Interviewer: The target is a DUF2442 domain-containing protein from Bacteroidota, or possibly one domain of it: MEKAYNIDSVLITDEHLILVIDNQEYKFLLSDISEKLSRASDMERNDFRISPSGYGIHWRLLDEDISLNGLFSKSR

The starting design is a minibinder of 93 residues: SNKAFSSLVDLFIKYLGLSPKKKYLIKAVLKGDSKAKKSIKKRIKKVKLSKKQKEKLEKAKNEAVKEYQENPEKYNQDFYVSFLFIVDDLIEQ

Predicted structure:
């Protein structure tokens, strides 16, 4: 399966989403990328799944989806 | 629309047991319509695909993902990914 992104790890805190992609760390402020995530509880923020090919992240309790392409287009 | 995306939509609607006229539901999801999203997710829970159908749908999804990566700005990024996750829900059902 060809991958959109090779996501090595995902870490989420009360303020940041931290991605390691191809051994490079990328840090995003939650308030910049999703108000739902920024206001969520620890339980809600930590209940996520990564798409098999790495195109996005889905938060099950929040029903929130974030595109990796969207994240990186904002950092340009 | 793109060829791979259109093929995925056609197959997805067919496997949900819906007529081609219901493709407007996917358009609504791509515009962030939460009611359309919930309606489709509810329909998915009532559908079970064969192993062969799941493999065909996954192949179509992978081609659509490849096409999306080539021109990601054509759609709202997060809503497009929401549709892809919904397709994954049907595959994993």
């Amino acid at each position: 399966m060809e991958k959109a992104y090779n996501i090595d790890s995902v870490l989420i805190t009360d303020e940041h989403l931290i991605l390691v992609i191809d051994n490079q760390e990328y840090k995003f402020l939650l308030s910049d990328i999703s108000e739902k995530l920024s206001r969520a509880s620890d339980m809600e923020r930590n209940d996520f799944r990564i798409s098999p090919s790495g195109y996005g992240i889905h938060w099950r309790l929040l029903d929130e989806d974030i595109s990796l392409n969207g994240l990186f287009s904002k950092s340009r | 629309s793109n060829k791979a995306f259109s093929s995925l939509v056609d197959l997805f609607i067919k496997y949900l047991g819906l007529s081609p006229k219901k493709k407007y539901l996917i358009k609504a999801v791509l515009k962030g319509d939460s009611k359309a999203k919930k309606s489709i997710k509810k329909r998915i829970k009532k559908v079970k695909l064969s192993k062969k159908q799941k493999e065909k749908l996954e192949k179509a999804k992978n081609e659509a993902v490849k096409e999306y990566q080539e021109n990601p700005e054509k759609y709202n990024q997060d809503f497009y990914v929401s549709f892809l996750f919904i397709v994954d829900d049907l595959i994993e059902q």

Where do they meet?

Designer: The binder's helix 5 lies across the target's strands and the loop carrying Tyr55. Helix 4 reaches the target's Ala4 and Asn69, while lysines on helix 3 pair with its Asp63 and Asp65. All structures and effects on binding here are computed from modelled interfaces rather than measured.

Interviewer: What happens with phenylalanine in place of the binder's Val81?

Designer: Val81, on helix 5, rests against the target's Tyr55 and Ser67. The change is predicted to destabilize the complex greatly compared with the starting design, our reference. No reliable pose emerges, probably because the ring is too large for the space.

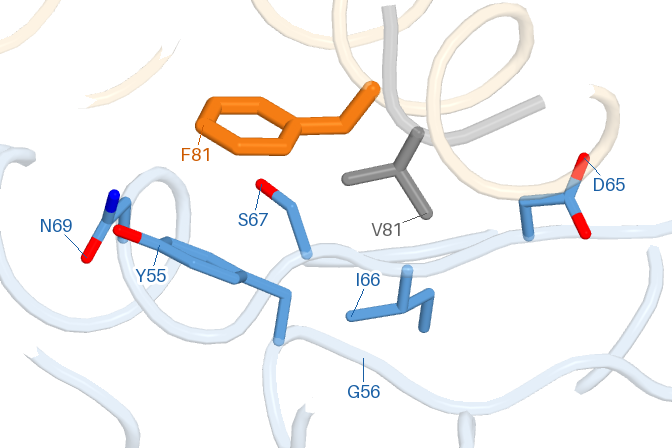
Phenylalanine in place of Val81 near target Tyr55 and Ser67, with the old side chain gray, the new one orange and target residues blue. Only one of the repeated predictions is pictured each time, with dashes for its possible hydrogen bonds; the discussion ignores those that don't recur across predictions.

Interviewer: And alanine in place of Val81, against the same target residues?

Designer: Predicted affinity increases, and this becomes the reference. Ala81 still touches both. The binder gains hydrogen bonds from Lys61 to target Ser53 and from the Phe85 backbone to target Tyr55, and its Asp88 meets target Pro52. It loses the Tyr68 hydrogen bond to target Asn69 and the Glu92 salt bridge to target Arg49. A smaller side chain may let the helix settle closer.

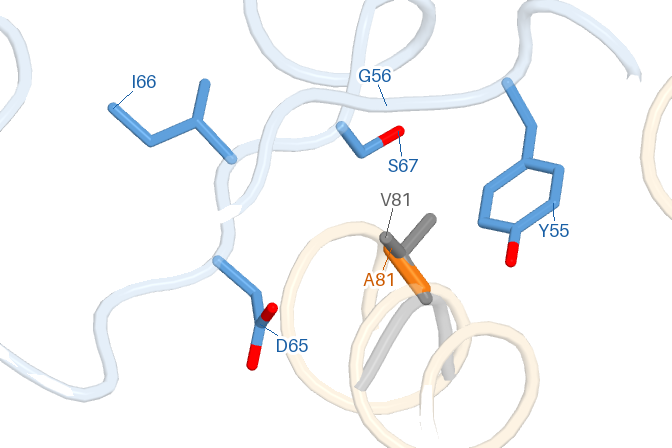
Alanine in place of Val81, with target Tyr55, Gly56 and Ser67.

Interviewer: What about leucine in place of Asp88?

Designer: Besides touching target Pro52, this helix 5 aspartate hydrogen-bonds to target Tyr55. Leucine is expected to reduce affinity sharply. The binder's placement becomes uncertain, plausibly because a hydrocarbon side chain cannot supply that bond.

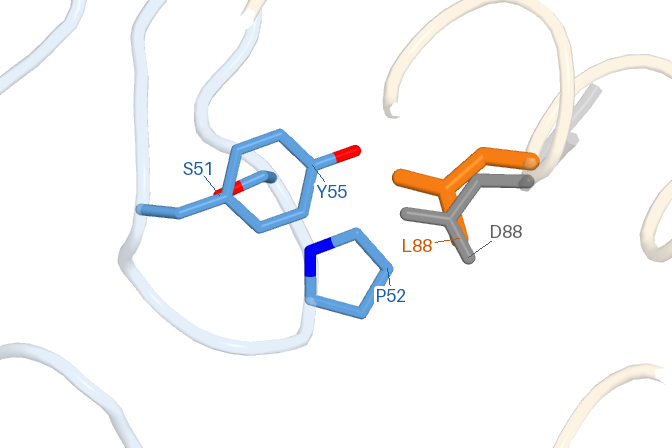
Leucine in place of Asp88, overlaid on the reference pose, with target Ser51, Pro52 and Tyr55.

Interviewer: How does asparagine fare in place of Asp78?

Designer: Asp78, on helix 5, hydrogen-bonds to the backbone of target Ser67. Predicted affinity is about the same, so the reference stays. Asn78 keeps the bond and touches target Asp65 and Ile66, while binder Gln77 gains a hydrogen bond to Ser67. The negative charge seems dispensable.

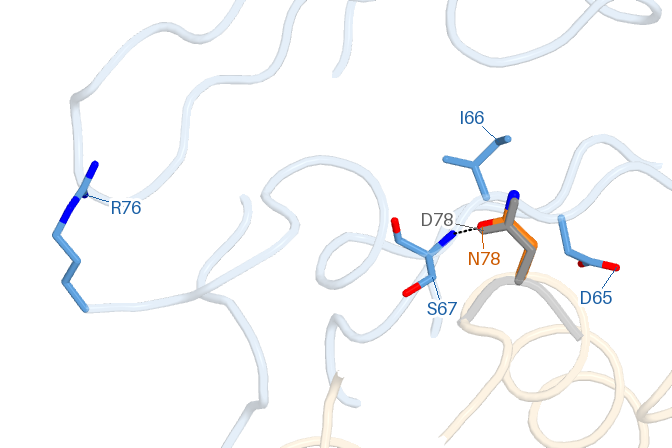
Asparagine in place of Asp78, with target Asp65, Ile66 and Ser67.

Interviewer: The next step puts tyrosine in place of Ser82.

Designer: That helix 5 serine sits against target Asp65 and hydrogen-bonds to it. Predicted affinity decreases steeply. There is no dependable pose to inspect, but a bulky ring probably cannot fit where the small hydroxyl does.

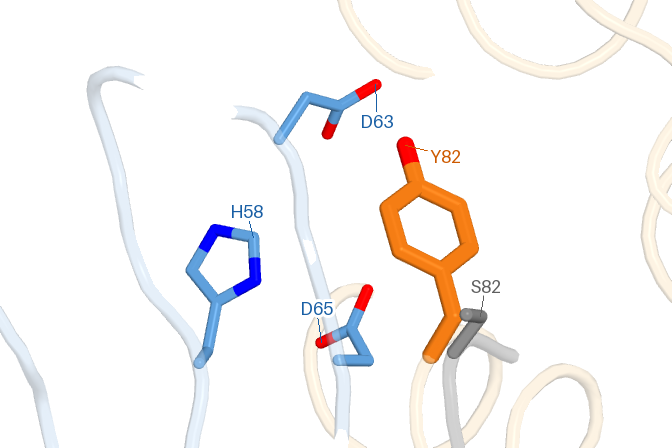
Tyrosine in place of Ser82, with target His58, Asp63 and Asp65.

Interviewer: What does serine do in place of Glu92?

Designer: In the reference, Glu92 lies at the end of helix 5 without a lasting target contact. The change is expected to leave affinity much as it is, and is not kept. Serine finds no steady partner either, though binder Asp78 gains a hydrogen bond to target Ser67. This side chain appears to contribute little.

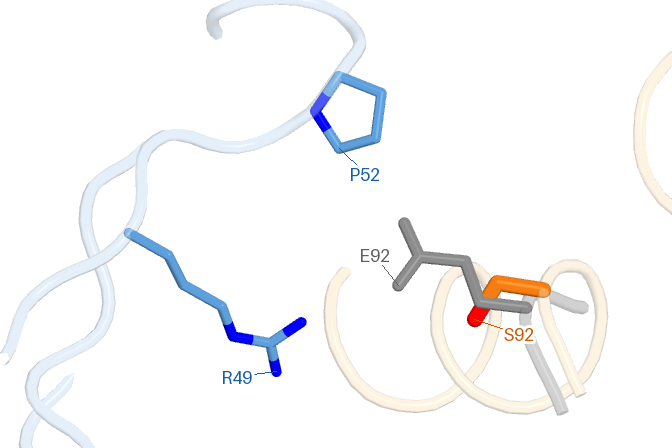
Serine in place of Glu92, with target Arg49 and Pro52.

Interviewer: And leucine in place of Phe85?

Designer: From helix 5, Phe85 nestles among the target's Arg49, Ser51, Tyr55, Gly56, Ile57, His58 and Asp65, with its backbone bonded to Tyr55. Leucine is predicted to destabilize the complex severely. No convincing arrangement remains, suggesting that a smaller, branched side chain cannot cover the surface the flat ring does.

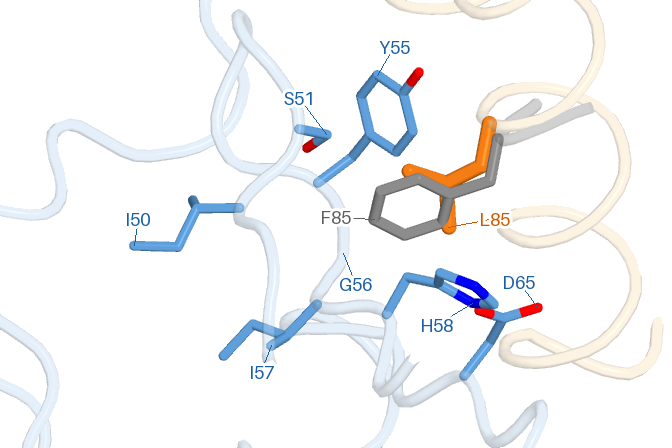
Leucine in place of Phe85, with target Ser51, Tyr55 and His58.

Interviewer: What about tryptophan in place of Phe85, on that same patch?

Designer: Predicted affinity decreases greatly. Trp85 keeps the backbone bond and touches target Arg49, Ile50, Ser51 and His58, but no longer lies against Tyr55, Gly56, Ile57 or Asp65. Elsewhere, binder Tyr68 meets target Tyr55 and binder Asp78 gains a bond to target Ser67, while binder Gln77 leaves target Gly70. The larger ring apparently cannot seat itself as phenylalanine does.

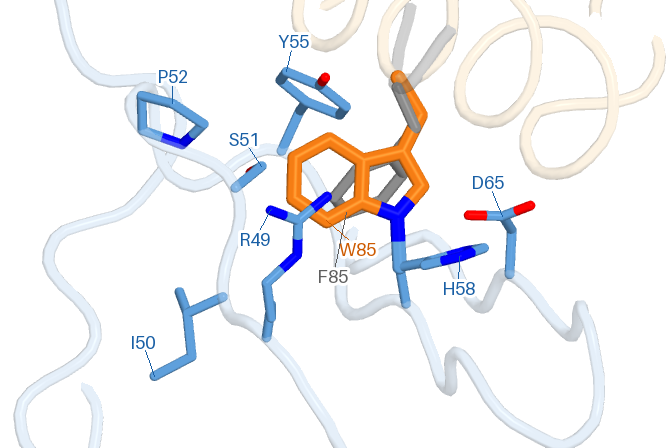
Tryptophan in place of Phe85, with target Arg49, Ile50, Ser51 and His58.

Interviewer: Suppose aspartate goes in place of Leu84.

Designer: Leu84, on helix 5, leans on target Tyr55 and hydrogen-bonds to it through the backbone. Aspartate is expected to reduce affinity by a large margin. The pose is unresolved, perhaps because a charge is costly to bury against the tyrosine ring.

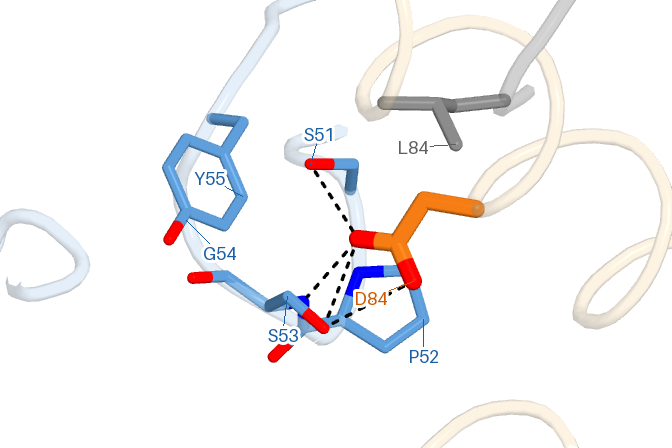
Aspartate in place of Leu84, with target Pro52, Ser53 and Tyr55.

Interviewer: On helix 4, what comes of glycine in place of Gln69?

Designer: The binder's glutamine touches target Ala4 and hydrogen-bonds to target Asn69. Predicted affinity decreases. Glycine only grazes Asn69, so lost contact is a likely cause, and its flexibility may also weaken the helix.

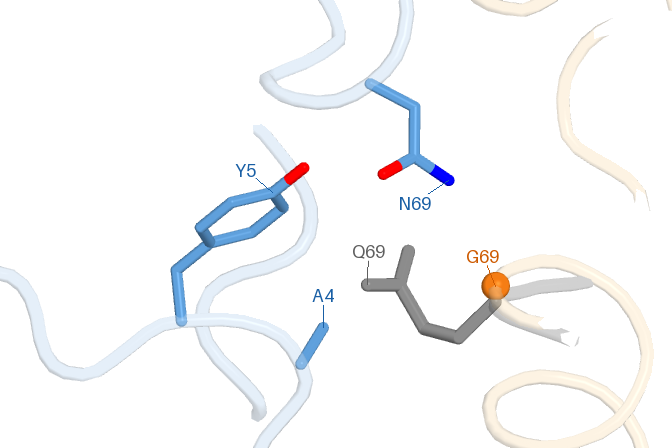
Glycine in place of Gln69, with target Ala4, Tyr5 and Asn69.

Interviewer: And glycine in place of Asp78, which bonds to the target's Ser67 backbone?

Designer: That is predicted to destabilize the complex. Gly78 merely brushes target Asp65 and Ser67. Binder Gln77 picks up a hydrogen bond to Ser67, but this apparently does not make up for the missing side chain or a looser helix.

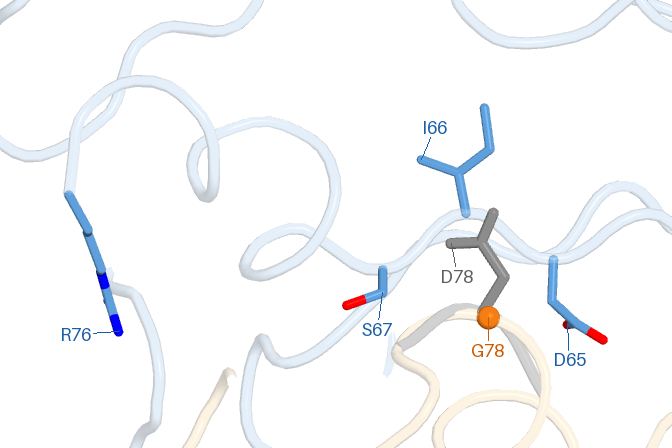
Glycine in place of Asp78, with target Asp65, Ile66 and Ser67.

Interviewer: What about threonine in place of Gln69, facing target Ala4 and Asn69?

Designer: Predicted affinity holds roughly level, and the reference keeps glutamine. Thr69 still touches Ala4 and uses its backbone to hydrogen-bond to Asn69. Retaining both partners may be why the shorter residue is tolerated.

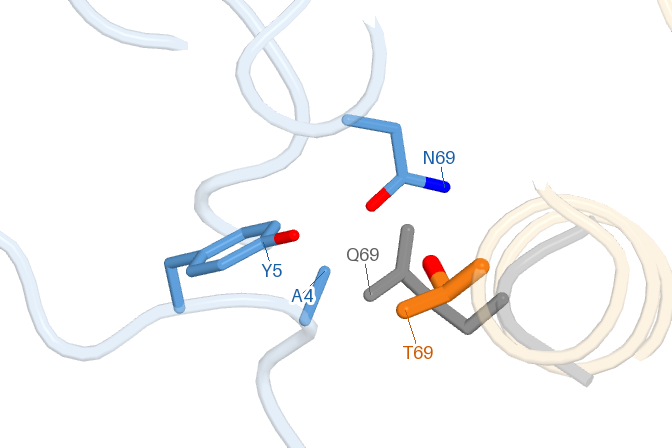
Threonine in place of Gln69, with target Ala4, Tyr5 and Asn69.

Interviewer: How does alanine fare in place of Leu84, against target Tyr55?

Designer: It is expected to reduce affinity greatly. Ala84 retains both the contact and the backbone bond with Tyr55, but the binder's Lys61 and Tyr68 lose their hydrogen bonds to target Ser53 and Ser67. Binder Gln69 also shifts from target Ala4 toward Asn69. Leucine's bulk may help position the wider interface.

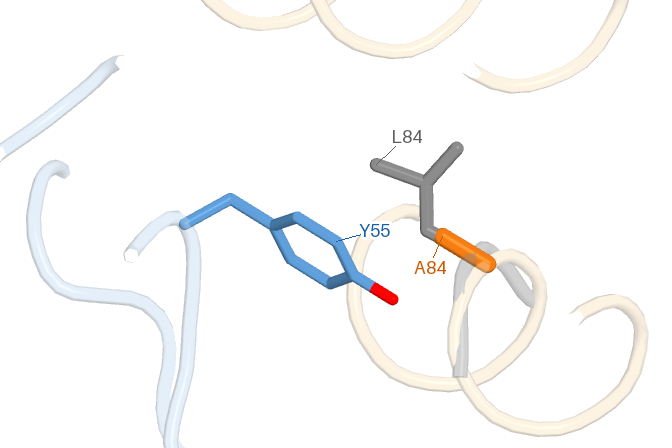
Alanine in place of Leu84, with target Tyr55.

Interviewer: What happens with glutamate in place of Asn76?

Designer: Asn76 sits in the binder loop before helix 5 and has no regular partner on the target. The change is predicted to stabilize the complex, so it joins Ala81 in the reference. Glu76 makes no lasting contact either. Binder Asn62 gains a hydrogen bond to target Ser53, and binder Val65 loses touch with target Tyr55. These contacts do not clearly explain the gain, though attraction to the target's nearby Arg76 is conceivable.

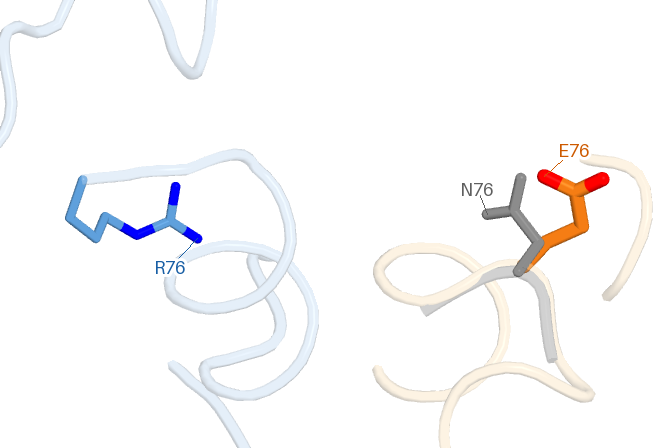
Glutamate in place of binder Asn76, with target Arg76.

Interviewer: And methionine in place of Gln69?

Designer: In the new reference, the glutamine still touches target Ala4 and bonds to target Asn69. Predicted affinity decreases. Methionine lies against the target's Ala4, Tyr5 and Asn69 without that hydrogen bond, and the binder's Lys61, Asn62 and Val65 lose their contacts with target Ser53. Added nonpolar contact seems a poor exchange for those interactions.

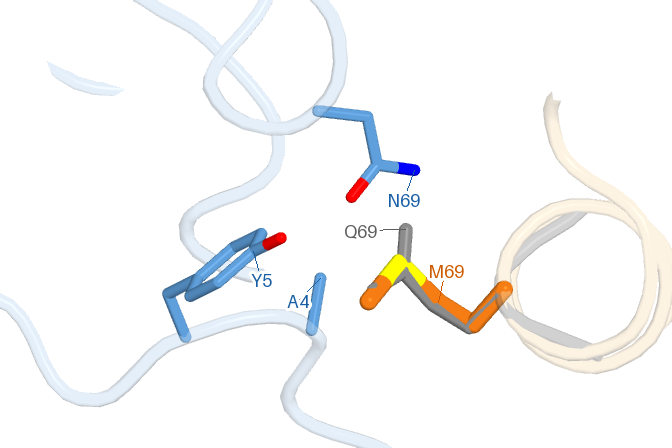
Methionine in place of Gln69, with target Ala4, Tyr5 and Asn69.

Interviewer: The next step puts phenylalanine in place of Leu90.

Designer: Leu90 is on helix 5 but does not consistently touch the target. The change is expected to reduce affinity. Phenylalanine also stays out of steady contact, so the interface offers no explanation. It might disturb the binder's own packing.

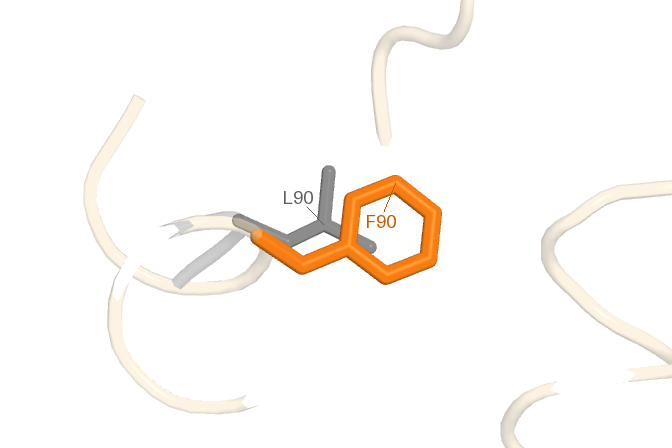
Phenylalanine in place of Leu90, with no target residue near enough to be drawn.

Interviewer: With Glu76 present, what does asparagine do in place of Asp78?

Designer: Here Asp78 touches target Ile66 and bonds to the backbone of target Ser67. Predicted affinity is essentially unchanged, and aspartate stays. Asparagine preserves both interactions and adds contact with target Asp65, again suggesting that the hydrogen bond matters more than the charge.

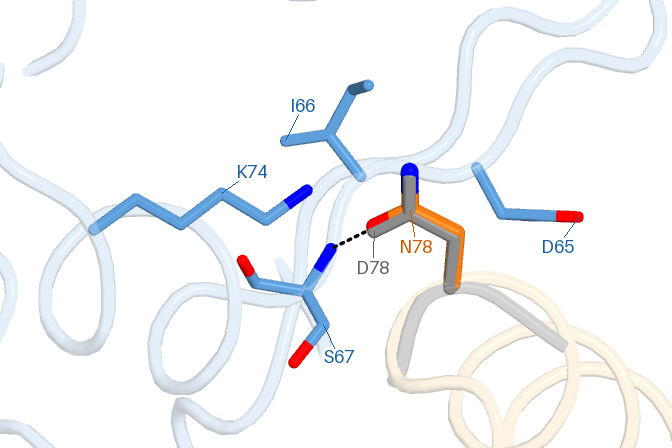
Asparagine in place of Asp78, with target Asp65, Ile66, Ser67 and Lys74.

Interviewer: What about tryptophan in place of Leu84?

Designer: The leucine still rests on target Tyr55, with its backbone bond intact. Tryptophan is predicted to destabilize the complex greatly. No trustworthy pose results, so the fit probably depends on size and shape as well as nonpolar character.

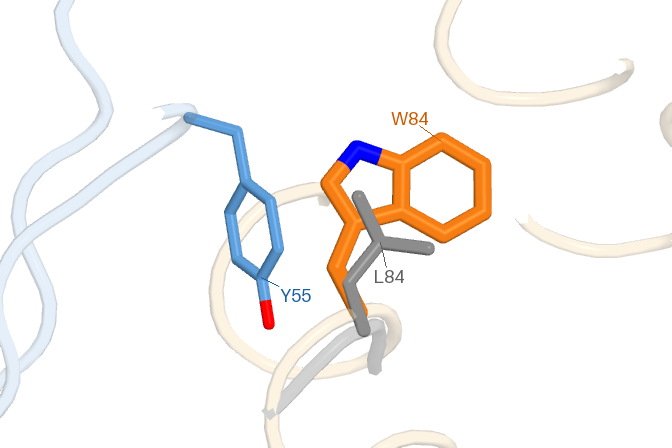
Tryptophan in place of Leu84, with target Tyr55.

Interviewer: Which design comes out best overall?

Designer: The one with alanine in place of Val81 and glutamate in place of Asn76. Its predicted affinity is far higher than the starting design's, and its interface is modelled with confidence. Its sequence is: SNKAFSSLVDLFIKYLGLSPKKKYLIKAVLKGDSKAKKSIKKRIKKVKLSKKQKEKLEKAKNEAVKEYQENPEKYEQDFYASFLFIVDDLIEQ

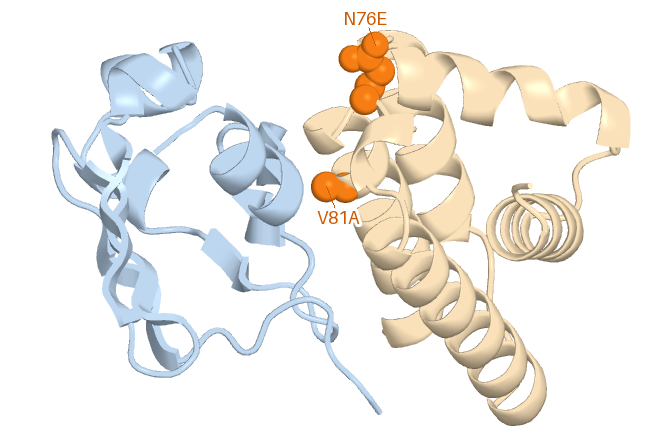
The whole final complex, with the target pale blue, the binder pale orange and the changed side chains, Glu76 and Ala81, as orange spheres.

Interviewer: So what does this target want from a binder?

Designer: The predictions favor a helix fitted closely around the target's Tyr55 and the neighboring strands. On the binder, that means a small alanine at 81, a medium-sized nonpolar leucine at 84 and phenylalanine's flat ring at 85.

Around that core, they favor hydrogen bonds: Ser82 to target Asp65, Asp88 to target Tyr55, aspartate or asparagine at 78 to the target's Ser67 backbone, and glutamine or threonine at 69 to target Asn69. Glutamate is preferred at 76 for uncertain reasons, and 92 accepts serine. The final model also pairs binder Lys37 and Lys41 with the target's aspartates, and binder Asp89 and, once more, Glu92 with target Arg49, although no step probes the lysines or Asp89.

The predictions argue against bulky rings at 81, 82, 84 and 90, alanine or aspartate at 84, and leucine or tryptophan at 85. They also disfavor glycine at 69 or 78, and trading the polar side chains at 69 or 88 for nonpolar ones.